# Editing a minibinder against a Mytilus C-type lectin domain

The target was a C-type lectin domain-containing protein from Mytilus.

Target sequence: MTLAVLFGIFFLLSDVSSECQLGWQHYEKTCYWFSTTTLSWHSAASSCRSHGAELASVLTAAENAYLRYFAAAFGHSYWIGGDDEVVEGSWTWAGTDAPIDYNDWGPGEPGGARNENCLAIYHPINYHWVDADCKYPSFRYICEKPYPESGPGHGIGK

Starting binder sequence: NREIKRSEEKIKRLEQFIKFLYKKLEEEKSKKNYNPDDVEIVEDAIEAVEEELAEEEAKLARLKAQ

Computed backbone of the complex, before any changes:
């Protein structure tokens, strides 16, 4: 390995001590993890919770731009935390039960089928949002948790 | 004041992300067989982040005027 590569690796390790945990990506006040495996929506939600996280909520266009860019860079579809399982057509974020306000639905989405109640960033429509069958087992998923800040009083989520 | 500082920090992070996106846009457009879908994703991101930056700059101006 060249000296420059070793220096770059060391520099990255120095930053981990005060940042998101290894393998998680920092954006604003949030740490995101893009899974390398696929699950159904509910299994994905459980997996995120086992890491002290939730399926990602997307509250702003800039946040969506970040997630969409990296979903495309990795080349996969990803579950995120939206669902309308309780009331058809009433989409909420799983972690907070807050109504979804900002959206990036693909053309003709959500389709309105009662069996398509979970939200994904969907690569075949250029990584816009679709509603999909929550039991579909073959999307990756995005987890989020609050960025660890160094001081007290900053532990409020995003 | 804390809210002013938080807004200034957000502006810096948005500016850093915009700079990254413009670099990626140039890289995508310079490819021999560039993919319009990849360019669209970066262009959409730039538009969204620039709009949020403008909103945050307006918020900061209001905070400083109080």
């Amino acid at each position: 390995m060249t000296l420059a590569v070793l220096f770059g690796i060391f520099f990255l390790l120095s930053d981990v001590s005060s940042e998101c945990q290894l393998g998680w990506q920092h954006y604003e006040k949030t740490c995101y993890w893009f899974s390398t495996t696929t699950l159904s929506w509910h299994s994905a939600a459980s997996s995120c919770r086992s890491h002290g996280a939730e399926l990602a909520s997307v509250l702003t266009a800039a946040e969506n731009a970040y997630l969409r860019y990296f979903a495309a860079a990795f080349g996969h579809s990803y579950w995120i935390g939206g669902d309308d399982e309780v009331v058809e057509g009433s989409w909420t974020w799983a972690g907070t039960d807050a109504p979804i306000d900002y959206n990036d639905w693909g053309p003709g989405e959500p389709g309105g089928a009662r069996n398509e109640n979970c939200l994904a960033i969907y690569h075949p429509i250029n990584y816009h949002w679709v509603d999909a069958d929550c039991k579909y087992p073959s999307f990756r998923y995005i987890c989020e948790k609050p960025y660890p800040e160094s001081g007290p009083g900053h532990g409020i989520g995003k | 004041n804390r809210e002013i500082k938080r807004s200034e920090e957000k502006i810096k992070r948005l500016e850093q992300f915009i700079k990254f996106l413009y670099k990626k846009l140039e890289e995508e457009k310079s490819k021999k067989n560039y993919n319009p879908d990849d360019v669209e994703i970066v262009e959409d991101a730039i538009e969204a982040v620039e709009e949020e930056l403008a909103e945050e700059e307006a918020k900061l101006a209001r905070l400083k005027a109080q």

Every structure and outcome here reflects a computed view of the interface, not a laboratory measurement.

## Contacts along the two binder helices

The first mutant, L14R/K24L/A48F, was classed as greatly reducing predicted affinity relative to the starting design, the initial reference. Binder L14 had only grazed target Y27 and E28, K24 had grazed target Y69, and A48 had rested against target A61. The mutant could not be placed on the target with confidence. A phenylalanine ring may have been hard to fit where a methyl group had sat, but its effect could not be separated from the other edits.

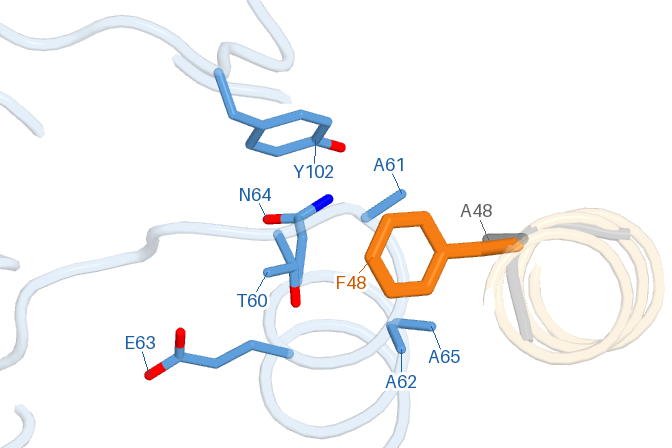
A48F is overlaid on the reference pose, with the old side chain in gray, the new one in orange and target residues, including A61 and A65, in blue. Throughout, dashed lines are the polar contacts of just the one model drawn; the text counts only contacts that most of the models share.

With E40Q/V42A/E52R installed, the design was predicted to be a far inferior binder. Binder E40 had hydrogen-bonded to target N126, V42 had leaned on target Y69, and E52 had hydrogen-bonded to target T60 and the backbone of A62. No reliable complex emerged. Arginine cannot replace glutamate as a hydrogen-bond acceptor, and alanine offers less nonpolar surface than valine, so either loss could have contributed.

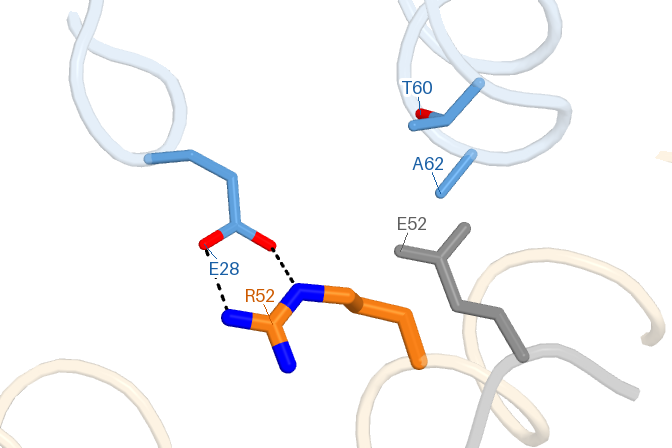
E52R is shown with target E28, T60 and A62.

D38R/I41L/D44E was expected to improve binding greatly, and this mutant became the reference. Binder D38 had lacked a steady partner, whereas R38 hydrogen-bonded to the backbone of target A72. L41 kept isoleucine's contacts with target N126 and Y127 but lay against R68 in place of Y69. E44 preserved the salt bridge to target R68 with a longer side chain. Elsewhere, binder R6 no longer sat near the like charge of target K29, and binder E40 lost its hydrogen bond. Better reach and fit along the second helix may explain the gain, though no edit was tested alone.

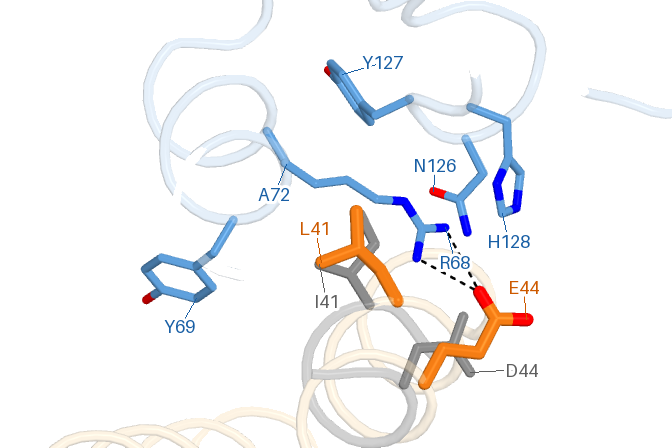
I41L/D44E is shown with target residues including R68, N126 and Y127.

With R13S/L41D, the modelled binder appeared to hold the target much less tightly. Binder R13 had formed a salt bridge with target E28, and L41 had nestled among target R68, N126 and Y127. The mutant had no dependable placement. Serine cannot form that salt bridge, and aspartate probably paid a price for shedding water at a site that had suited leucine.

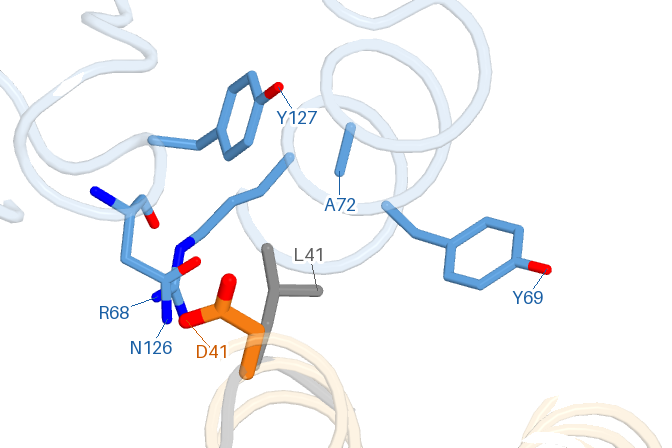
L41D is overlaid on the reference pose beside target R68, Y69, N126 and Y127.

In the computational screen, L14F/V42I was predicted to strengthen binding, and both edits were carried forward. Binder L14 had only brushed target Y27 and A62, while F14 settled against target E28. I42 kept valine's contact with target Y69. Both edits enlarged a hydrophobic side chain and may have filled the interface more completely, but their shares of the gain were unresolved.

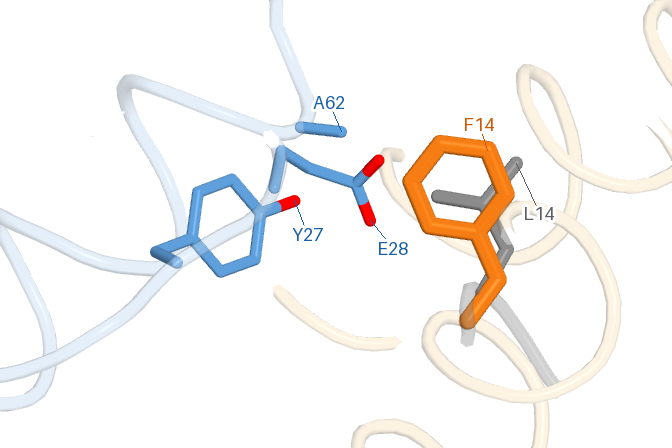
L14F is shown with target Y27, E28 and A62.

## Around target R68 and Y69

The mutant R38D/L41D fell into the strongly affinity-reducing class of predictions. In the reference, binder R38 only skimmed target A72 and A73, but L41 touched target R68, Y69, N126 and Y127. No trustworthy complex was obtained. Both mutants carrying L41D had now fared badly, suggesting that a carboxylate did not suit this site even with an arginine nearby, although each had included another edit.

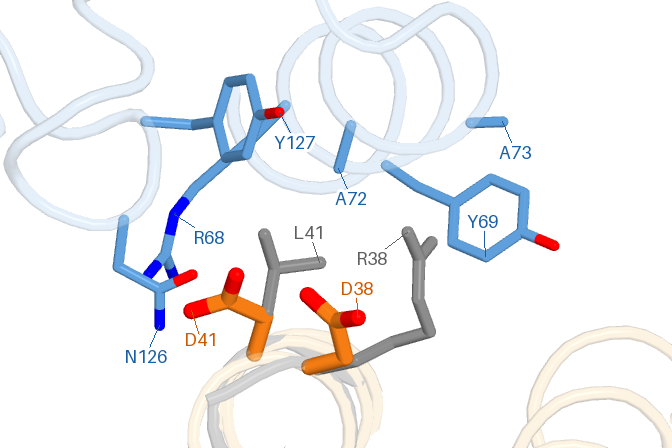
R38D/L41D is overlaid on the reference pose near target R68, A72, A73 and N126.

Installing F20M/L41Y/E44W gave a much poorer predicted binder. Binder F20 had lain against target Y69 and F70, L41 had filled the site beside target Y127, and E44 had paired with target R68. The edits removed a ring from the first helix and added two large ones a turn apart on the second. Crowding or lost aromatic contact was plausible, but the mutant's placement was too uncertain to tell.

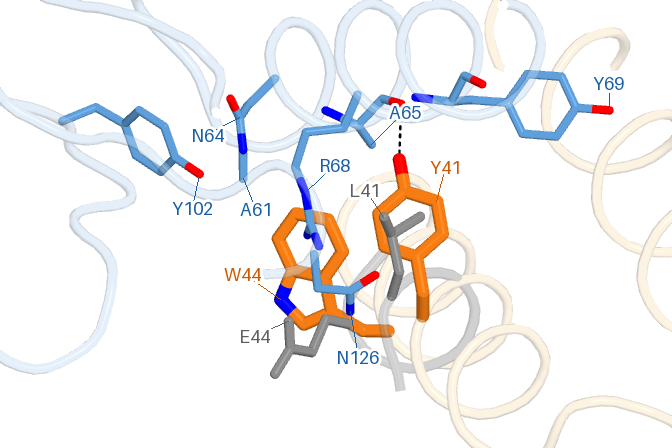
L41Y/E44W is shown with target residues including A65, R68, Y69 and N126.

R13H/E44Y/A45I was expected to weaken binding severely. Binder R13 and E44 had made salt bridges to target E28 and R68, respectively, while A45 had sat against target A65. No convincing binding arrangement was found. Tyrosine and a mostly neutral histidine would give up both charge pairs, and isoleucine may have been too bulky where two alanines had met.

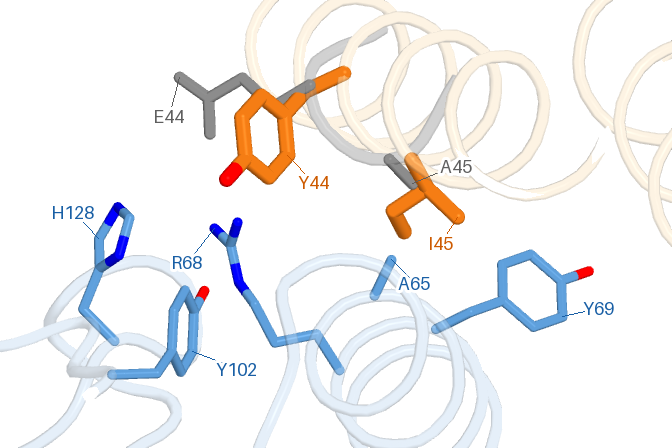
E44Y/A45I is shown with target A65, R68, Y69, Y102 and H128.

With R13K/F14D/E44W, the binder appeared in the prediction to bind about as tightly as the reference, which was retained. K13 lost arginine's salt bridge to target E28 but still touched it and hydrogen-bonded to target H26. D14 stayed against target E28, now with like charges close together, and hydrogen-bonded to target Y27. W44 traded its salt bridge for contact with target N64, A65 and R68. Binder L41 and E52 lost some contacts, and E52 also came near target E28. The gains seemingly offset the losses, so neither salt bridge was indispensable.

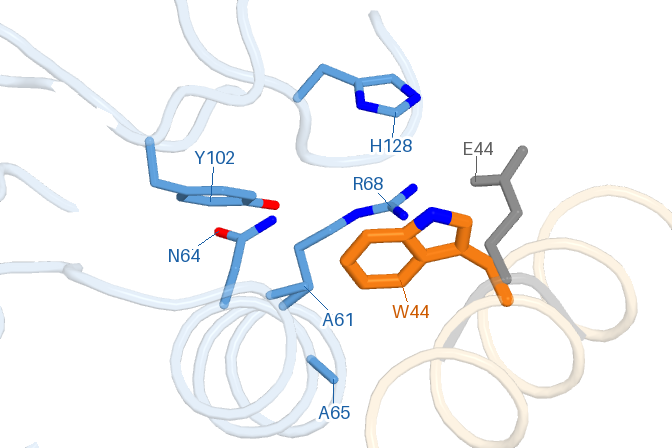
E44W is shown with target residues including N64, A65 and R68.

The screen predicted that F20D/L21V/I42M would weaken binding greatly. Binder F20 had covered target Y69 and F70, whereas D20 found no lasting partner. V21 and M42 still touched target Y69, as their predecessors had, but binder K24 and L41 lost contact with it. New contacts from binder F14, F17 and L41 did not compensate. Replacing a ring with a short, charged group beside an aromatic patch was a likely cause, though it was not isolated.

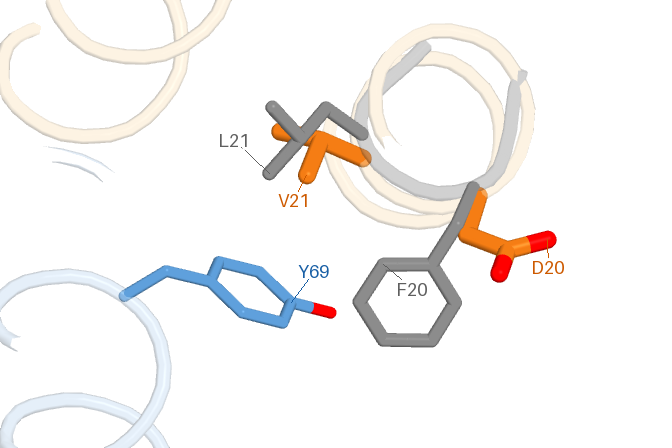
F20D/L21V is shown beside target Y69, with the reference binder overlaid on the new pose.

F14L/L41T/E55A was classified as sharply lowering computed affinity. L14 gave up phenylalanine's contact with target E28 and only brushed target Y27 and A62. T41 hydrogen-bonded to target N126 but lacked leucine's broad packing, and binder position 55 had no steady contact before or after. Binder E44 gained a hydrogen bond to target H128, while D37 lost its backbone bond to target N126 and A48 left target A61. New hydrogen bonds apparently could not make up for the lost packing.

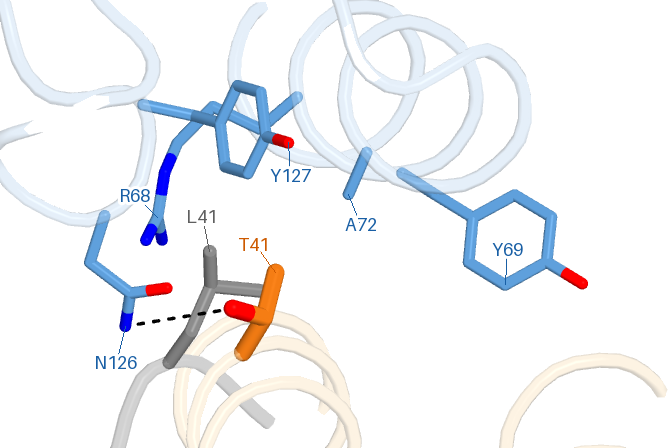
L41T is shown with target R68, Y69, A72, N126 and Y127.

## The edge at target E28

With R6K/K10R installed, the design was predicted to be a roughly equivalent binder, and the edits were not kept. Binder position 6 had no steady partner with either side chain. K10 had rested against target E28, and R10 formed a salt bridge with it. That glutamate already paired with binder R13, and water competes for surface charges, which may explain why another bridge added little.

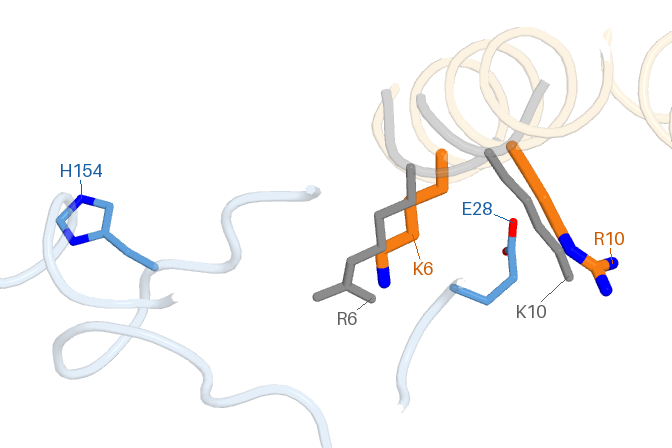
R6K/K10R is shown with target E28 and H154.

F14L/E55K was expected to leave binding about as it was, so the reference stood. Where F14 had pressed against target E28, L14 made only glancing contact with target Y27 and E28. Binder position 55 again stayed out of the interface, and E52 lost its packing against target T60. The ring at position 14 thus seemed dispensable, hinting that V42I had contributed to the earlier gain and that L41T had been the main liability in F14L/L41T/E55A.

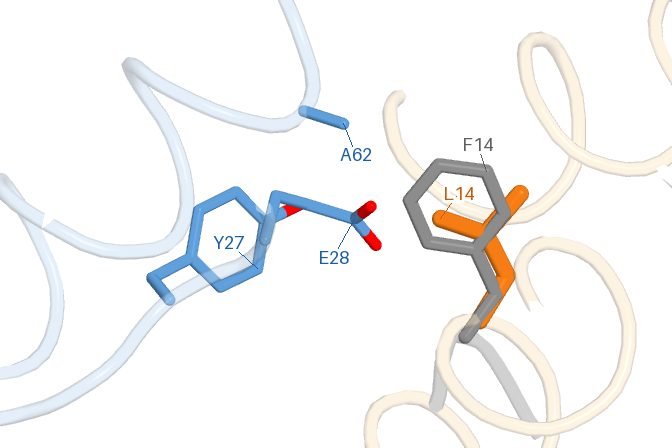
F14L is shown with target Y27, E28 and A62.

## Along the target's helical face, from A61 to F70

With F17I/D37Y/I42R, the modelled binder appeared to bind far less tightly. Binder F17 had contacted target Y27, A65 and Y66, D37 had touched target N126 and made a backbone hydrogen bond to it, and I42 had leaned on target Y69. The mutant could not be positioned reliably. Losing a ring and putting a charge into a hydrophobic contact were both plausible costs, and the bulk of the new tyrosine may have added to them.

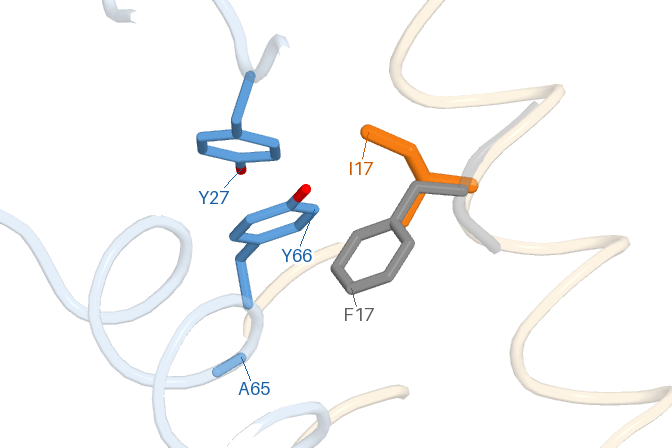
F17I is overlaid on the reference pose beside target Y27, A65 and Y66.

In the screen, F20S/E44L was predicted to weaken binding substantially. Binder F20 had met target Y69 and F70, and E44 had paired with target R68, but the mutant yielded no credible complex. Because the salt bridge had been replaceable in R13K/F14D/E44W, suspicion fell on the small, polar serine. Leucine might not compensate as tryptophan seemed to, however, so E44L remained a possible cause.

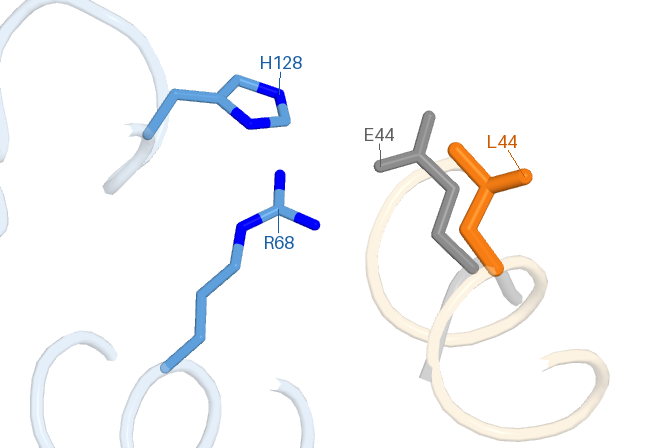
E44L is overlaid on the reference pose beside target R68 and H128.

The prediction for R38Q/A45K/E52D was a large reduction in affinity. Binder R38 had made only marginal contact, but A45 had faced target A65 closely, and E52 had hydrogen-bonded to target T60 and the backbone of A62. The mutant's position on the target was uncertain. Lysine may have forced a charge into a snug nonpolar site, while aspartate may have been too short to keep glutamate's hydrogen bonds.

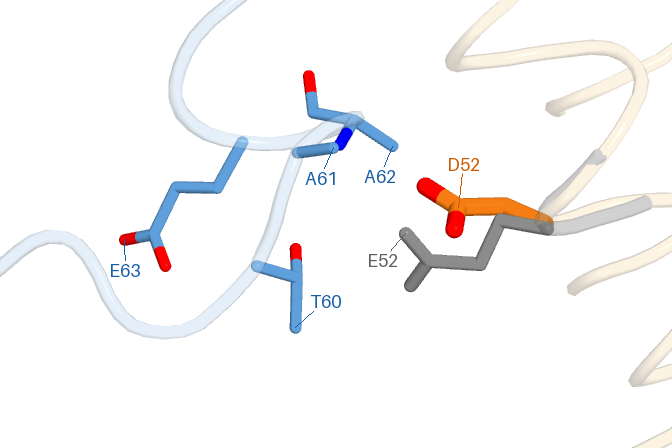
E52D is overlaid on the reference pose beside target T60, A61, A62 and E63.

Once F17I/A45L was installed, the design was predicted to be a far weaker binder. I17 kept phenylalanine's contacts with target Y27 and Y66 and exchanged A65 for A62. L45 reached beyond target A65 to R68 and Y69. Binder R38 and E52 gained contacts, but D37 lost its hold on target N126, and L41 left target R68. Leucine at position 45 may have nudged the second helix out of place, although the contacts alone did not explain so large a drop.

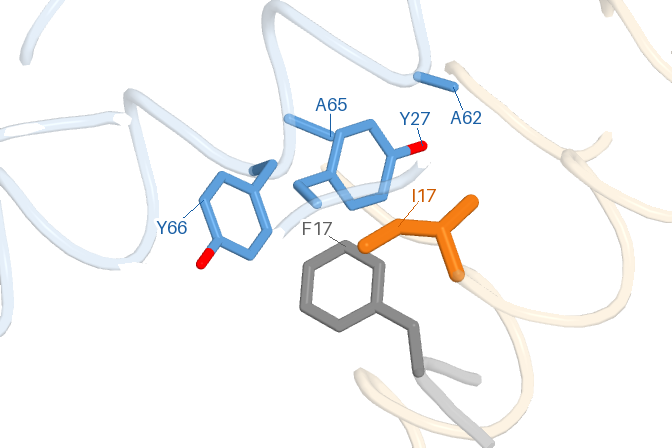
F17I is shown with target Y27, A62, A65 and Y66.

F14K/F20I/A48F was expected to weaken binding. K14 and I20 made no steady contacts, whereas F14 had touched target E28 and F20 had touched target Y69 and F70. The binder adopted a different pose, in which F48 met target Y27, Y66 and F70 instead of alanine's partner, A61. The new ring's contacts therefore belonged to another, apparently poorer arrangement and did not simply add to the existing interface.

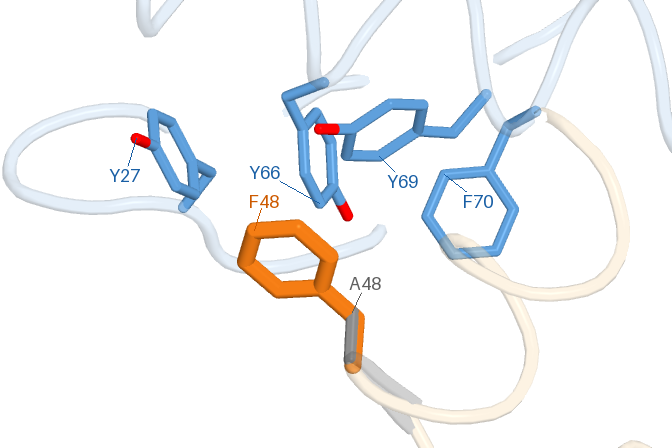
A48F is shown with target Y27, Y66, Y69 and F70, with the reference binder overlaid on the new pose.

The computational screen predicted that A45V/E47K/V49M would strengthen binding, and this mutant became the reference. V45 kept alanine's contact with target A65 and added Y69. M49 extended valine's contact with target A62 to A65 and Y66, while binder position 47 had no steady partner in either form. Nearby, binder F14 gained target Y27, F17 shifted from target Y27 to F70, and L41 gained target A72, although binder K24 and D37 lost some packing. Modest growth at position 45 and a flexible methionine may have filled space along the target helix, but the credit belonged to the edits as a set.

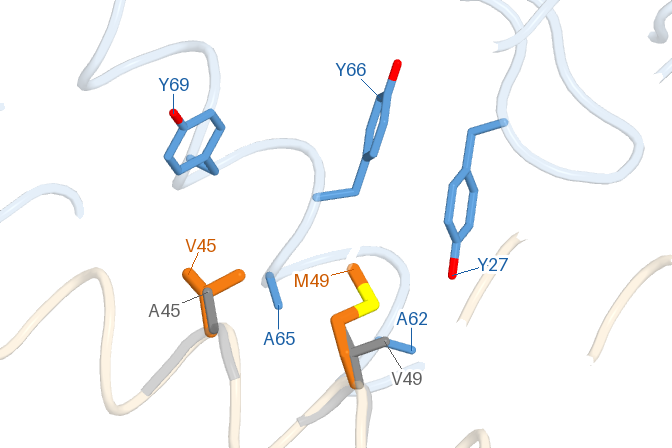
A45V/V49M is shown with target A62, A65, Y66 and Y69, with the reference binder overlaid on the new pose.

## The interface as a whole

The best design carried L14F/D38R/I41L/V42I/D44E/A45V/E47K/V49M. It was predicted to bind far better than the starting design, and its interface was modelled with confidence.

Final binder sequence: NREIKRSEEKIKRFEQFIKFLYKKLEEEKSKKNYNPDRVELIEEVIKAMEEELAEEEAKLARLKAQ

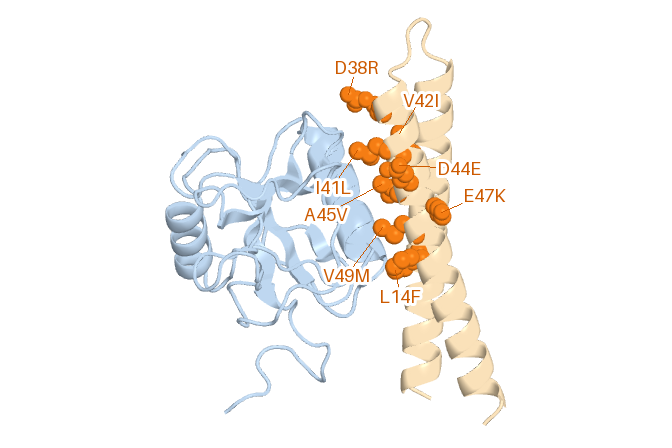
The final complex is shown with the target in pale blue, the binder in pale orange and the side chains that differ from the start as orange spheres.

The predictions favored a hydrophobic binder surface fitted to the target's helical alanines and aromatic rings, although the preferences at single positions were inferred from combined edits. On the first helix, that meant F17 against target Y66 and F70, with F20 and L21 against target Y69. On the second, it meant leucine at 41 between the target helix and target N126 and Y127, isoleucine or valine at 42, a compact valine or alanine at 45, alanine at 48 and methionine at 49.

Around this core, the favored designs paired binder R13 with target E28 and E44 with target R68, and kept D37 beside target N126 and E52 beside target A62. Binder positions 6, 10, 14 and 55 tolerated change, as did 13 and 44 in a mutant that supplied replacement contacts. The predictions disfavored mutants that removed the ring at binder position 17 or 20, put aspartate, threonine or tyrosine at 41, went larger than valine at 45, placed phenylalanine at 48 or replaced E52. Overall, they favored preserving close nonpolar packing over adding hydrogen bonds or salt bridges.